Engineer: A phenylalanine sits in a loop at this site, flanked by a threonine and a glutamate. The protein is a Vibrio HipA N-terminal subdomain 1 domain-containing protein, possibly just one domain of it, and the binder is a nanobody.

Target: MSQHRFQSQNNQLHVLCGWDRPLQGFFLVIDRDGTFESTPIYSNLYEDTPHPKTFDGFAVVLARFGIDMPSGLLEALASDKALNTGNSINRWT

Starting nanobody, numbered sequentially: QVQLVESGGGLVQAGGSLRLSCAASGFTSSYLIVYWYRQAPGKEREWVAAIDLSSGITRYADSVKGRFTISRDNAKNTVYLQMNSLKPEDTAVYYCNVREYSFDNEVEEYWGQGTQVTVSA

Co-folded model of the target and the binder:
Amino acid sequence: MSQHRFQSQNNQLHVLCGWDRPLQGFFLVIDRDGTFESTPIYSNLYEDTPHPKTFDGFAVVLARFGIDMPSGLLEALASDKALNTGNSINRWT
Amino acid sequence: QVQLVESGGGLVQAGGSLRLSCAASGFTSSYLIVYWYRQAPGKEREWVAAIDLSSGITRYADSVKGRFTISRDNAKNTVYLQMNSLKPEDTAVYYCNVREYSFDNEVEEYWGQGTQVTVSA
Repeated sequence: MSQHRFQSQNNQLHVLCGWDRPLQGFFLVIDRDGTFESTPIYSNLYEDTPHPKTFDGFAVVLARFGIDMPSGLLEALASDKALNTGNSINRWT
Repeated sequence: QVQLVESGGGLVQAGGSLRLSCAASGFTSSYLIVYWYRQAPGKEREWVAAIDLSSGITRYADSVKGRFTISRDNAKNTVYLQMNSLKPEDTAVYYCNVREYSFDNEVEEYWGQGTQVTVSA
């Protein structure tokens, strides 16, 4: 799967999202301490349609948590889907 | 050492039931998501059920909702797939898949070897 990691602008929330090639859908996880070793505050599995084919719904989720997406993230996610990207890791500042 | 062992496959008549097991060991993180996938001959692999082992939240593909139930036994580090009201269309190799989330690391993905389920008319 492709993986994009970034923090909220106040550095209190950690985001992991990407294109999941085996599932052919996007994912989003939000964690408070960034360890991902406990129940996250949000997971795409909280949704009735947990592997959407577009990122638009997750962009709404990020906005509800007050999290700004890094510049270029949406373009990278669209490229990941279009190329059916396998394993990759991106960290955004 | 991470190990995944599926079991519980077999031959069953339509309308019957099977319970698959995925025994998982050697993980260092407590945040794991377990999927069951299946692959029929000549078809692409598809997910059928998911469980988040930290929250206990479960999700199902539309084709199996109401018939399949994913569950866990944390004491045995085992995830189950209870398959009821089986149809010939459920015939496939069933795979356990584990996604391990960890601090500062990639999400790691592990696959079992698969267990055959055959549903006869």

How do they meet?

Analyst: The binder's CDR1 lies against that residue, Phe36, and reaches the target's Leu23 and His51. CDR2 meets the target's helical Leu45 and Tyr46, while CDR3 covers strand residues including Gln3, Arg5 and Leu16. Every structure and binding effect here is computed, not measured.

Engineer: What comes of Ser54→His in CDR2 with Arg99→His in CDR3?

Analyst: Computed binding goes down sharply, and no reliable pose emerges. Ser54 lies against the target's Thr39, while Arg99 forms a salt bridge with its Asp20. A shorter, mostly neutral histidine is unlikely to keep that bridge, though either mutation could be responsible.

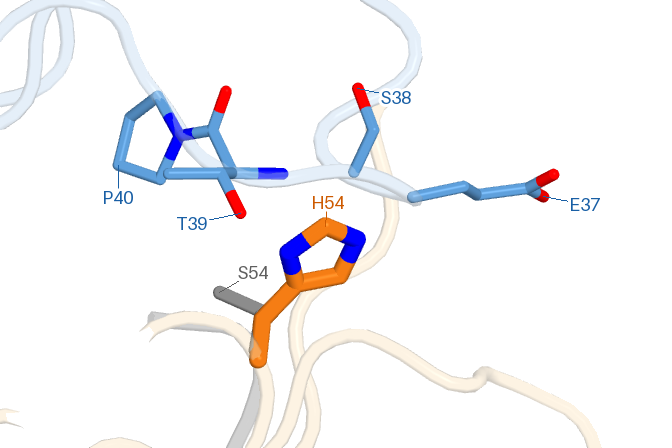
Ser54→His laid onto the earlier pose near target Glu37 to Pro40, with the old side chain gray, the new one orange and target residues blue. In every panel, a dashed line is a polar contact in that particular model; a bond that most other predictions lack is treated as absent in the text.

Engineer: And Tyr35→Ser in CDR1 with Ser55→Gly in CDR2?

Analyst: Computed binding goes down. Tyr35 rests on the target's Leu23 and hydrogen-bonds to its His51, whereas serine makes no lasting contact. Position 55 only grazes the target either way, so the missing ring is the likelier cause.

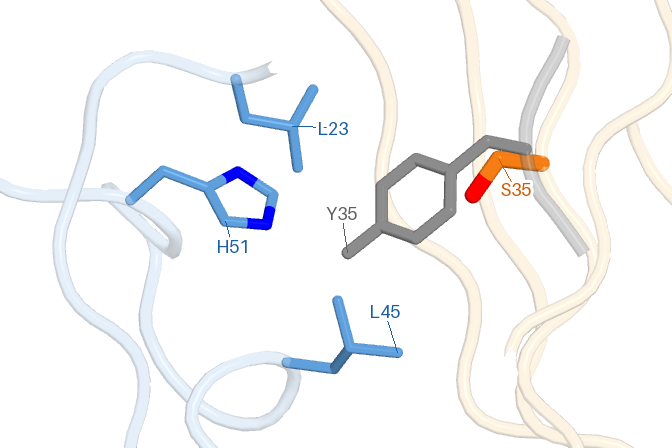
Tyr35→Ser with target Leu23, Leu45 and His51.

Engineer: How about Arg59→Gly in CDR2 and Ser102→Tyr in CDR3?

Analyst: Down goes computed binding, steeply, with no trustworthy pose. Arg59 hydrogen-bonds to the target backbone at Leu45, Tyr46 and Glu47, which glycine has no side chain to do. Ser102 is peripheral, but a bulky replacement might also interfere.

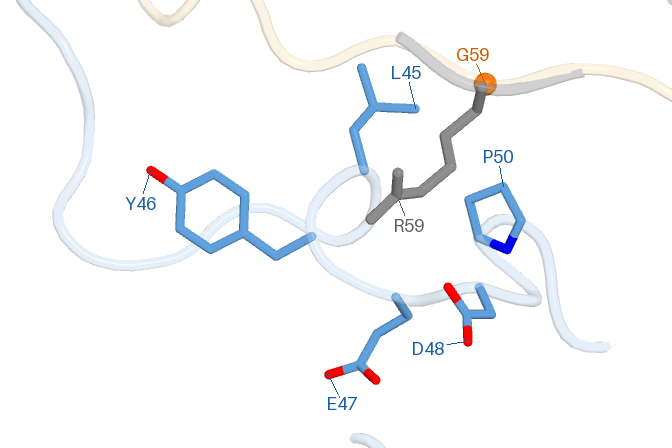
Arg59→Gly laid onto the earlier pose beside target Leu45 to Asp48 and Pro50.

Engineer: What about Tyr101→Phe and Phe103→Trp, both in CDR3?

Analyst: Computed binding goes up, making this mutant the incumbent. Phe101 keeps the target's Leu16 and adds Phe36, greasy neighbors that plausibly suit a ring without a hydroxyl. Trp103 spreads beyond the target's Gly34 and Thr35 onto Arg5, Phe6, His14 and Phe36, and its backbone hydrogen bond moves from Thr35 to Arg5. Either could supply the gain.

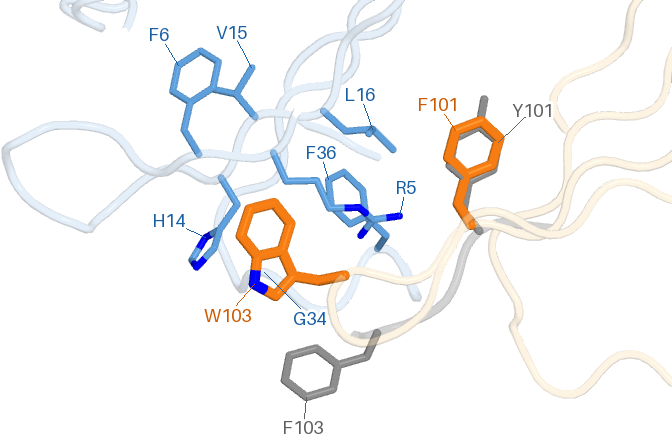
Phe103→Trp and Tyr101→Phe among target Arg5, Phe6, His14, Leu16 and Phe36.

Engineer: Take Ser29→Gly and Ser30→Arg in CDR1, plus Ser54→Met.

Analyst: With these, computed binding goes up, and all three carry forward. Arg30 replaces a hydrogen bond to the backbone of the target's Glu37 with a salt bridge to its side chain. Met54 lies along the target's Glu37, Ser38 and Thr39, a loop that serine only brushes in the incumbent. Position 29 gives up just a marginal contact.

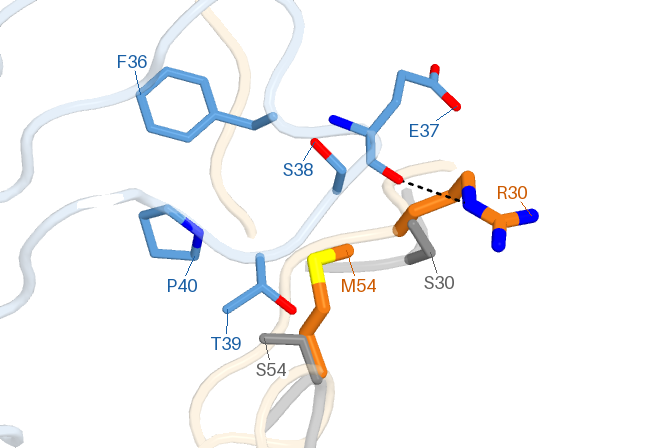
Ser54→Met and Ser30→Arg along target Phe36 to Pro40.

Engineer: What follows from Tyr31→Arg in CDR1 with Ser55→Asp and Arg59→Lys?

Analyst: A large drop in computed binding. Lysine keeps the charge, but of the backbone bonds to the target it holds only the one to Glu47, suggesting that arginine's branched head matters. Arg31 loses tyrosine's contact with the target's Phe36, and the Arg30 salt bridge disappears too. Asp55 stays marginal.

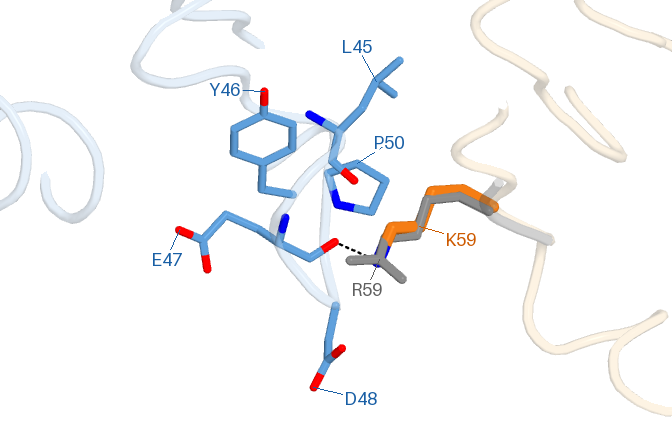
Arg59→Lys beside target Leu45, Tyr46, Glu47 and Pro50.

Engineer: And Tyr35→Leu with Val107→Phe in CDR3?

Analyst: Computed binding goes far down, and the pose becomes uncertain. Leucine cannot reproduce tyrosine's flat ring against the target's Leu23 and His51. Val107 sits against the target's Met1 and Gln3, where phenylalanine may be too large.

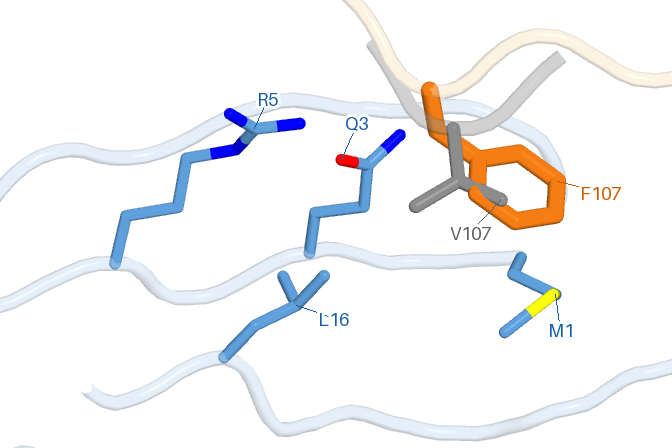
Val107→Phe near target Met1, Gln3, Arg5 and Leu16.

Engineer: How does Tyr31→Gln with Phe101→Ile fare?

Analyst: It sends computed binding down sharply. Gln31 holds neither the target's Phe36 nor its Pro40, and Ile101 keeps Phe36 but loses Leu16. Both mutations remove a ring, so this nonpolar patch probably favors broad aromatic faces.

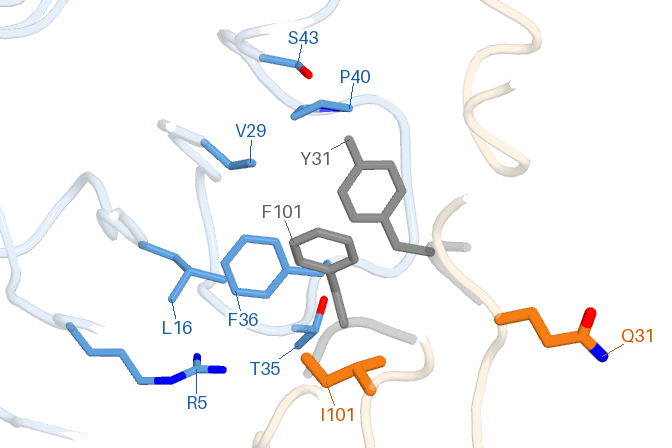
Phe101→Ile and Tyr31→Gln around target Leu16, Val29, Phe36 and Pro40.

Engineer: What of Arg30→Gln, Ile57→Val in CDR2 and Val107→Pro?

Analyst: Computed binding goes down. Gln30 gives up the salt bridge to the target's Glu37. Pro107, lacking an amide hydrogen, loses the backbone bond to its Gln3 and trades Met1 for Ile89. Val57 keeps the target's Tyr46 and adds Leu45, so it looks the least disruptive.

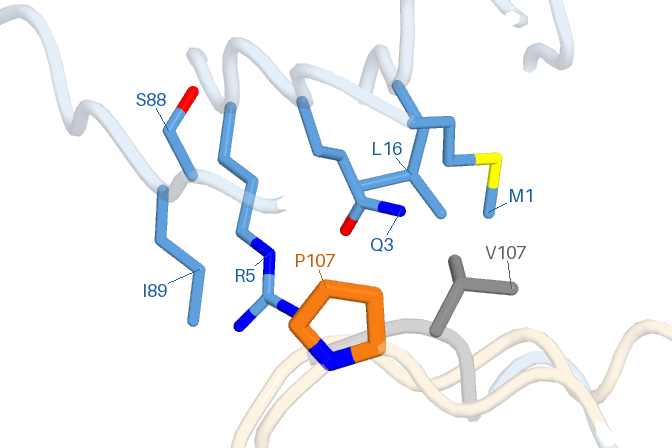
Val107→Pro near target Met1, Gln3 and Ile89.

Engineer: Suppose Ile33→Val in CDR1 comes with Phe101→Trp.

Analyst: Then computed binding goes down. Val33 still touches the target's Leu45, and Trp101 adds its Val29 to Leu16 and Phe36. The contacts don't explain the decline.

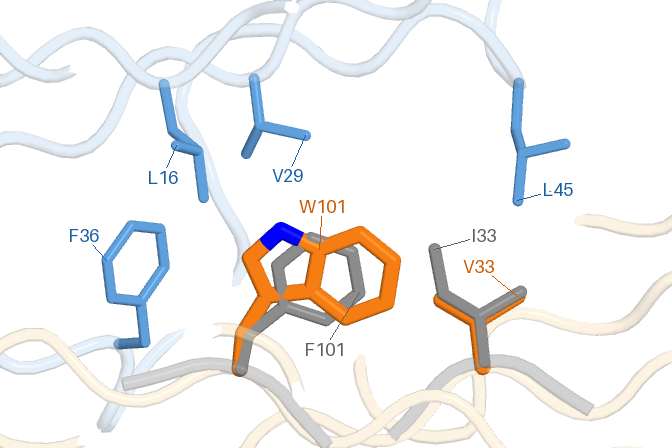
Phe101→Trp and Ile33→Val with target Leu16, Val29, Phe36 and Leu45.

Engineer: What happens with Met54→Asn, Trp103→Arg and Glu106→Gly in CDR3?

Analyst: Computed binding goes up, and this mutant becomes the incumbent. Yet all three positions touch less of the target: Asn54 keeps only Thr39, Arg103 rests on Thr35 with a backbone bond to Arg5, and Gly106 lets go of Ile89. However, the binder's Val107 now reaches the target's Leu16 and Phe27. Perhaps glycine's flexibility lets CDR3 settle closer.

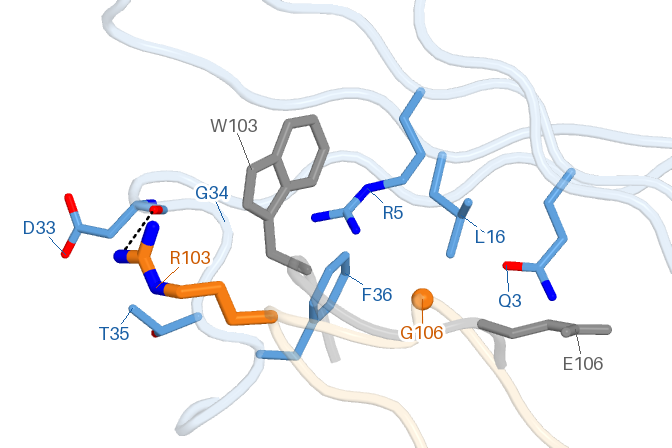
Trp103→Arg and Glu106→Gly near target Gln3, Arg5, Leu16 and Thr35.

Engineer: And Arg59→Ser with Gly106→Asp?

Analyst: Computed binding goes down a long way. Ser59 loses the backbone bonds to the target's Leu45, Tyr46 and Glu47. Asp106 gains a salt bridge to the target's Arg91, but the binder's Val107 comes off the target's Phe27.

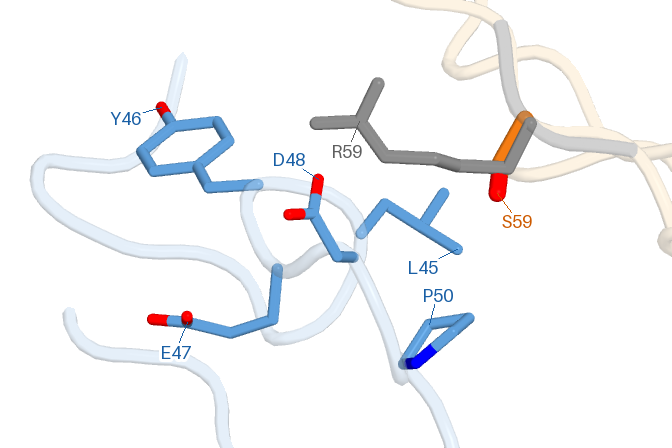
Arg59→Ser beside target Leu45, Tyr46, Glu47 and Pro50.

Engineer: What if Gly106→Asp is paired with Arg99→Leu?

Analyst: Again computed binding goes down heavily. Leu99 still touches the target's Met1 but cannot pair with its Asp20. Asp106 brings the same bridge and the same loss at target Phe27. Since both mutants contain it, the arginine replacements cannot be assigned all the blame.

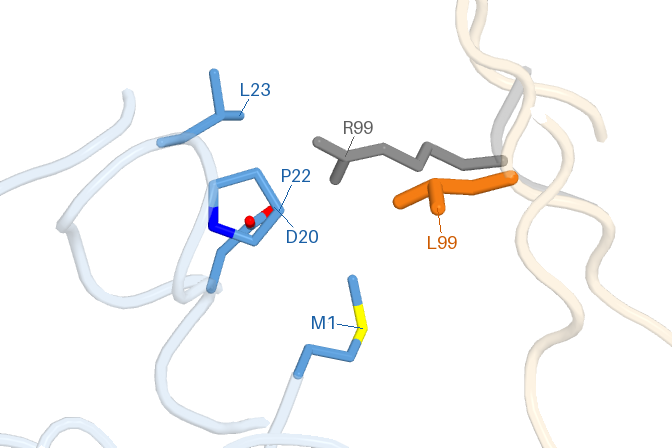
Arg99→Leu near target Met1, Asp20, Pro22 and Leu23.

Engineer: How about Arg30→His with Asn54→Met?

Analyst: Up goes computed binding, and the incumbent takes both. By now Arg30 merely leans on the target's Glu37, so histidine keeps that contact with no salt bridge to lose. Met54 covers the target's Ser38 as well as Thr39, a plausible source of the gain.

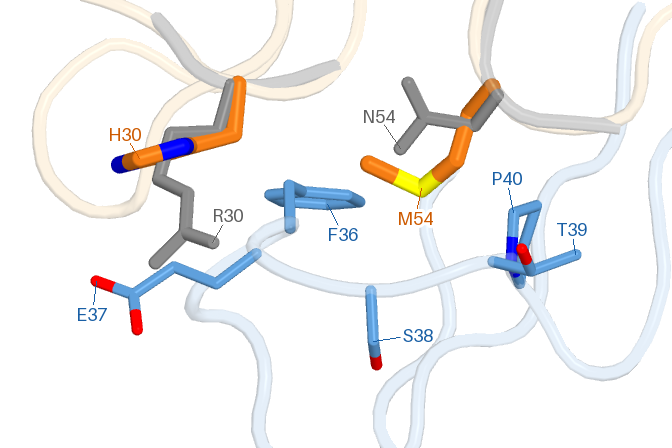
Asn54→Met and Arg30→His along target Glu37, Ser38 and Thr39.

Engineer: And Asp52→Ser with Met54→Tyr, both in CDR2?

Analyst: Computed binding goes down steeply. Tyr54 keeps the target's Ser38 but loses Thr39, and the binder's Tyr31 slips off the target's Phe36. A rigid ring may fit this loop poorly. Asp52 hardly meets the target, though it could help shape CDR2.

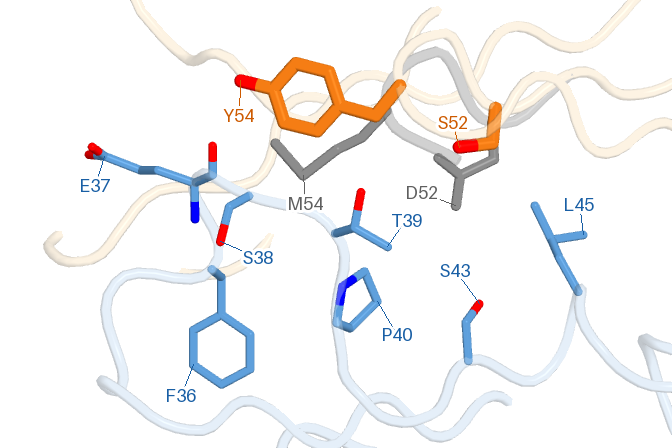
Met54→Tyr and Asp52→Ser near target Ser38, Thr39, Ser43 and Leu45.

Engineer: What does Met54→Asn do alongside Arg103→Phe?

Analyst: It takes computed binding down. Asn54 gives up the target's Ser38, while Phe103 keeps the backbone bond to its Arg5 and adds Gly34 to Thr35. That fits a preference for methionine at 54, without isolating it.

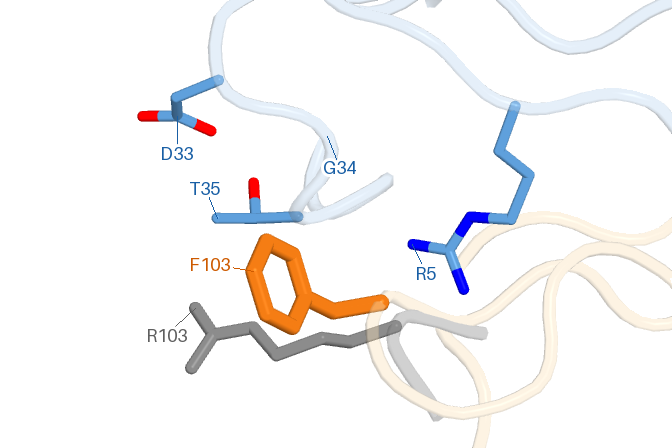
Arg103→Phe near target Arg5, Gly34 and Thr35.

Engineer: What about Ala50→Thr and Asp52→Leu in CDR2, with Asp104→Thr in CDR3?

Analyst: Computed binding goes down markedly. All three start at the fringe. Thr50 now presses on the target's Leu45, Thr104 gains a backbone bond to its Arg5, and Leu52 stays marginal. But the binder's Tyr35 loses the target's His51 altogether, perhaps displaced by the added bulk in CDR2.

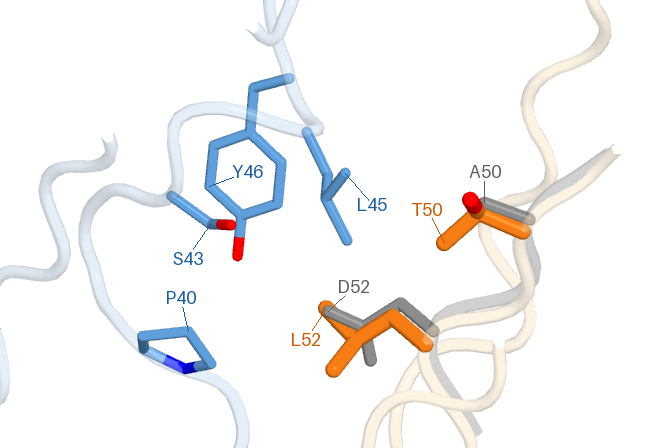
Asp52→Leu and Ala50→Thr near target Ser43, Leu45 and Tyr46.

Engineer: Which design comes out best?

Analyst: The incumbent that differs from the start by Ser29→Gly, Ser30→His, Ser54→Met, Tyr101→Phe, Phe103→Arg and Glu106→Gly. Its computed binding is far above the starting design's, and its interface is confidently predicted.

Best design: QVQLVESGGGLVQAGGSLRLSCAASGFTGHYLIVYWYRQAPGKEREWVAAIDLMSGITRYADSVKGRFTISRDNAKNTVYLQMNSLKPEDTAVYYCNVREFSRDNGVEEYWGQGTQVTVSA

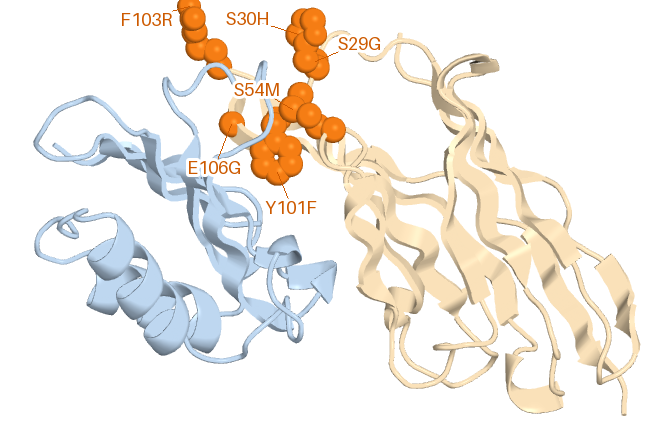
The whole complex, target pale blue and binder pale orange, with side chains that differ from the start as orange spheres.

Engineer: So what does this target want from a binder?

Analyst: With the caveat that no mutation appears alone, the predictions favor arginine at binder position 59, bonding to the target backbone from Leu45 to Glu47, and at 99, pairing with the target's Asp20. They favor aromatic rings on the target's nonpolar patches: Tyr31 on Phe36 and Pro40, Tyr35 on Leu23 and His51, and Phe101 on Leu16, Val29 and Phe36. The binder's framework Tyr37 and Trp47 also cover the target's Leu23, though neither is varied.

At binder position 107, they favor compact valine with its backbone free to bond to the target's Gln3, preceded by glycine. Flexible methionine appears to suit 54, while 30 and 103 accept quite different side chains. They disfavor mutants that replace the arginines at 59 and 99, strip the rings from 31, 35 or 101, put a ring at 54, replace Asp52, or put aspartate at 106, even when a new salt bridge comes with it.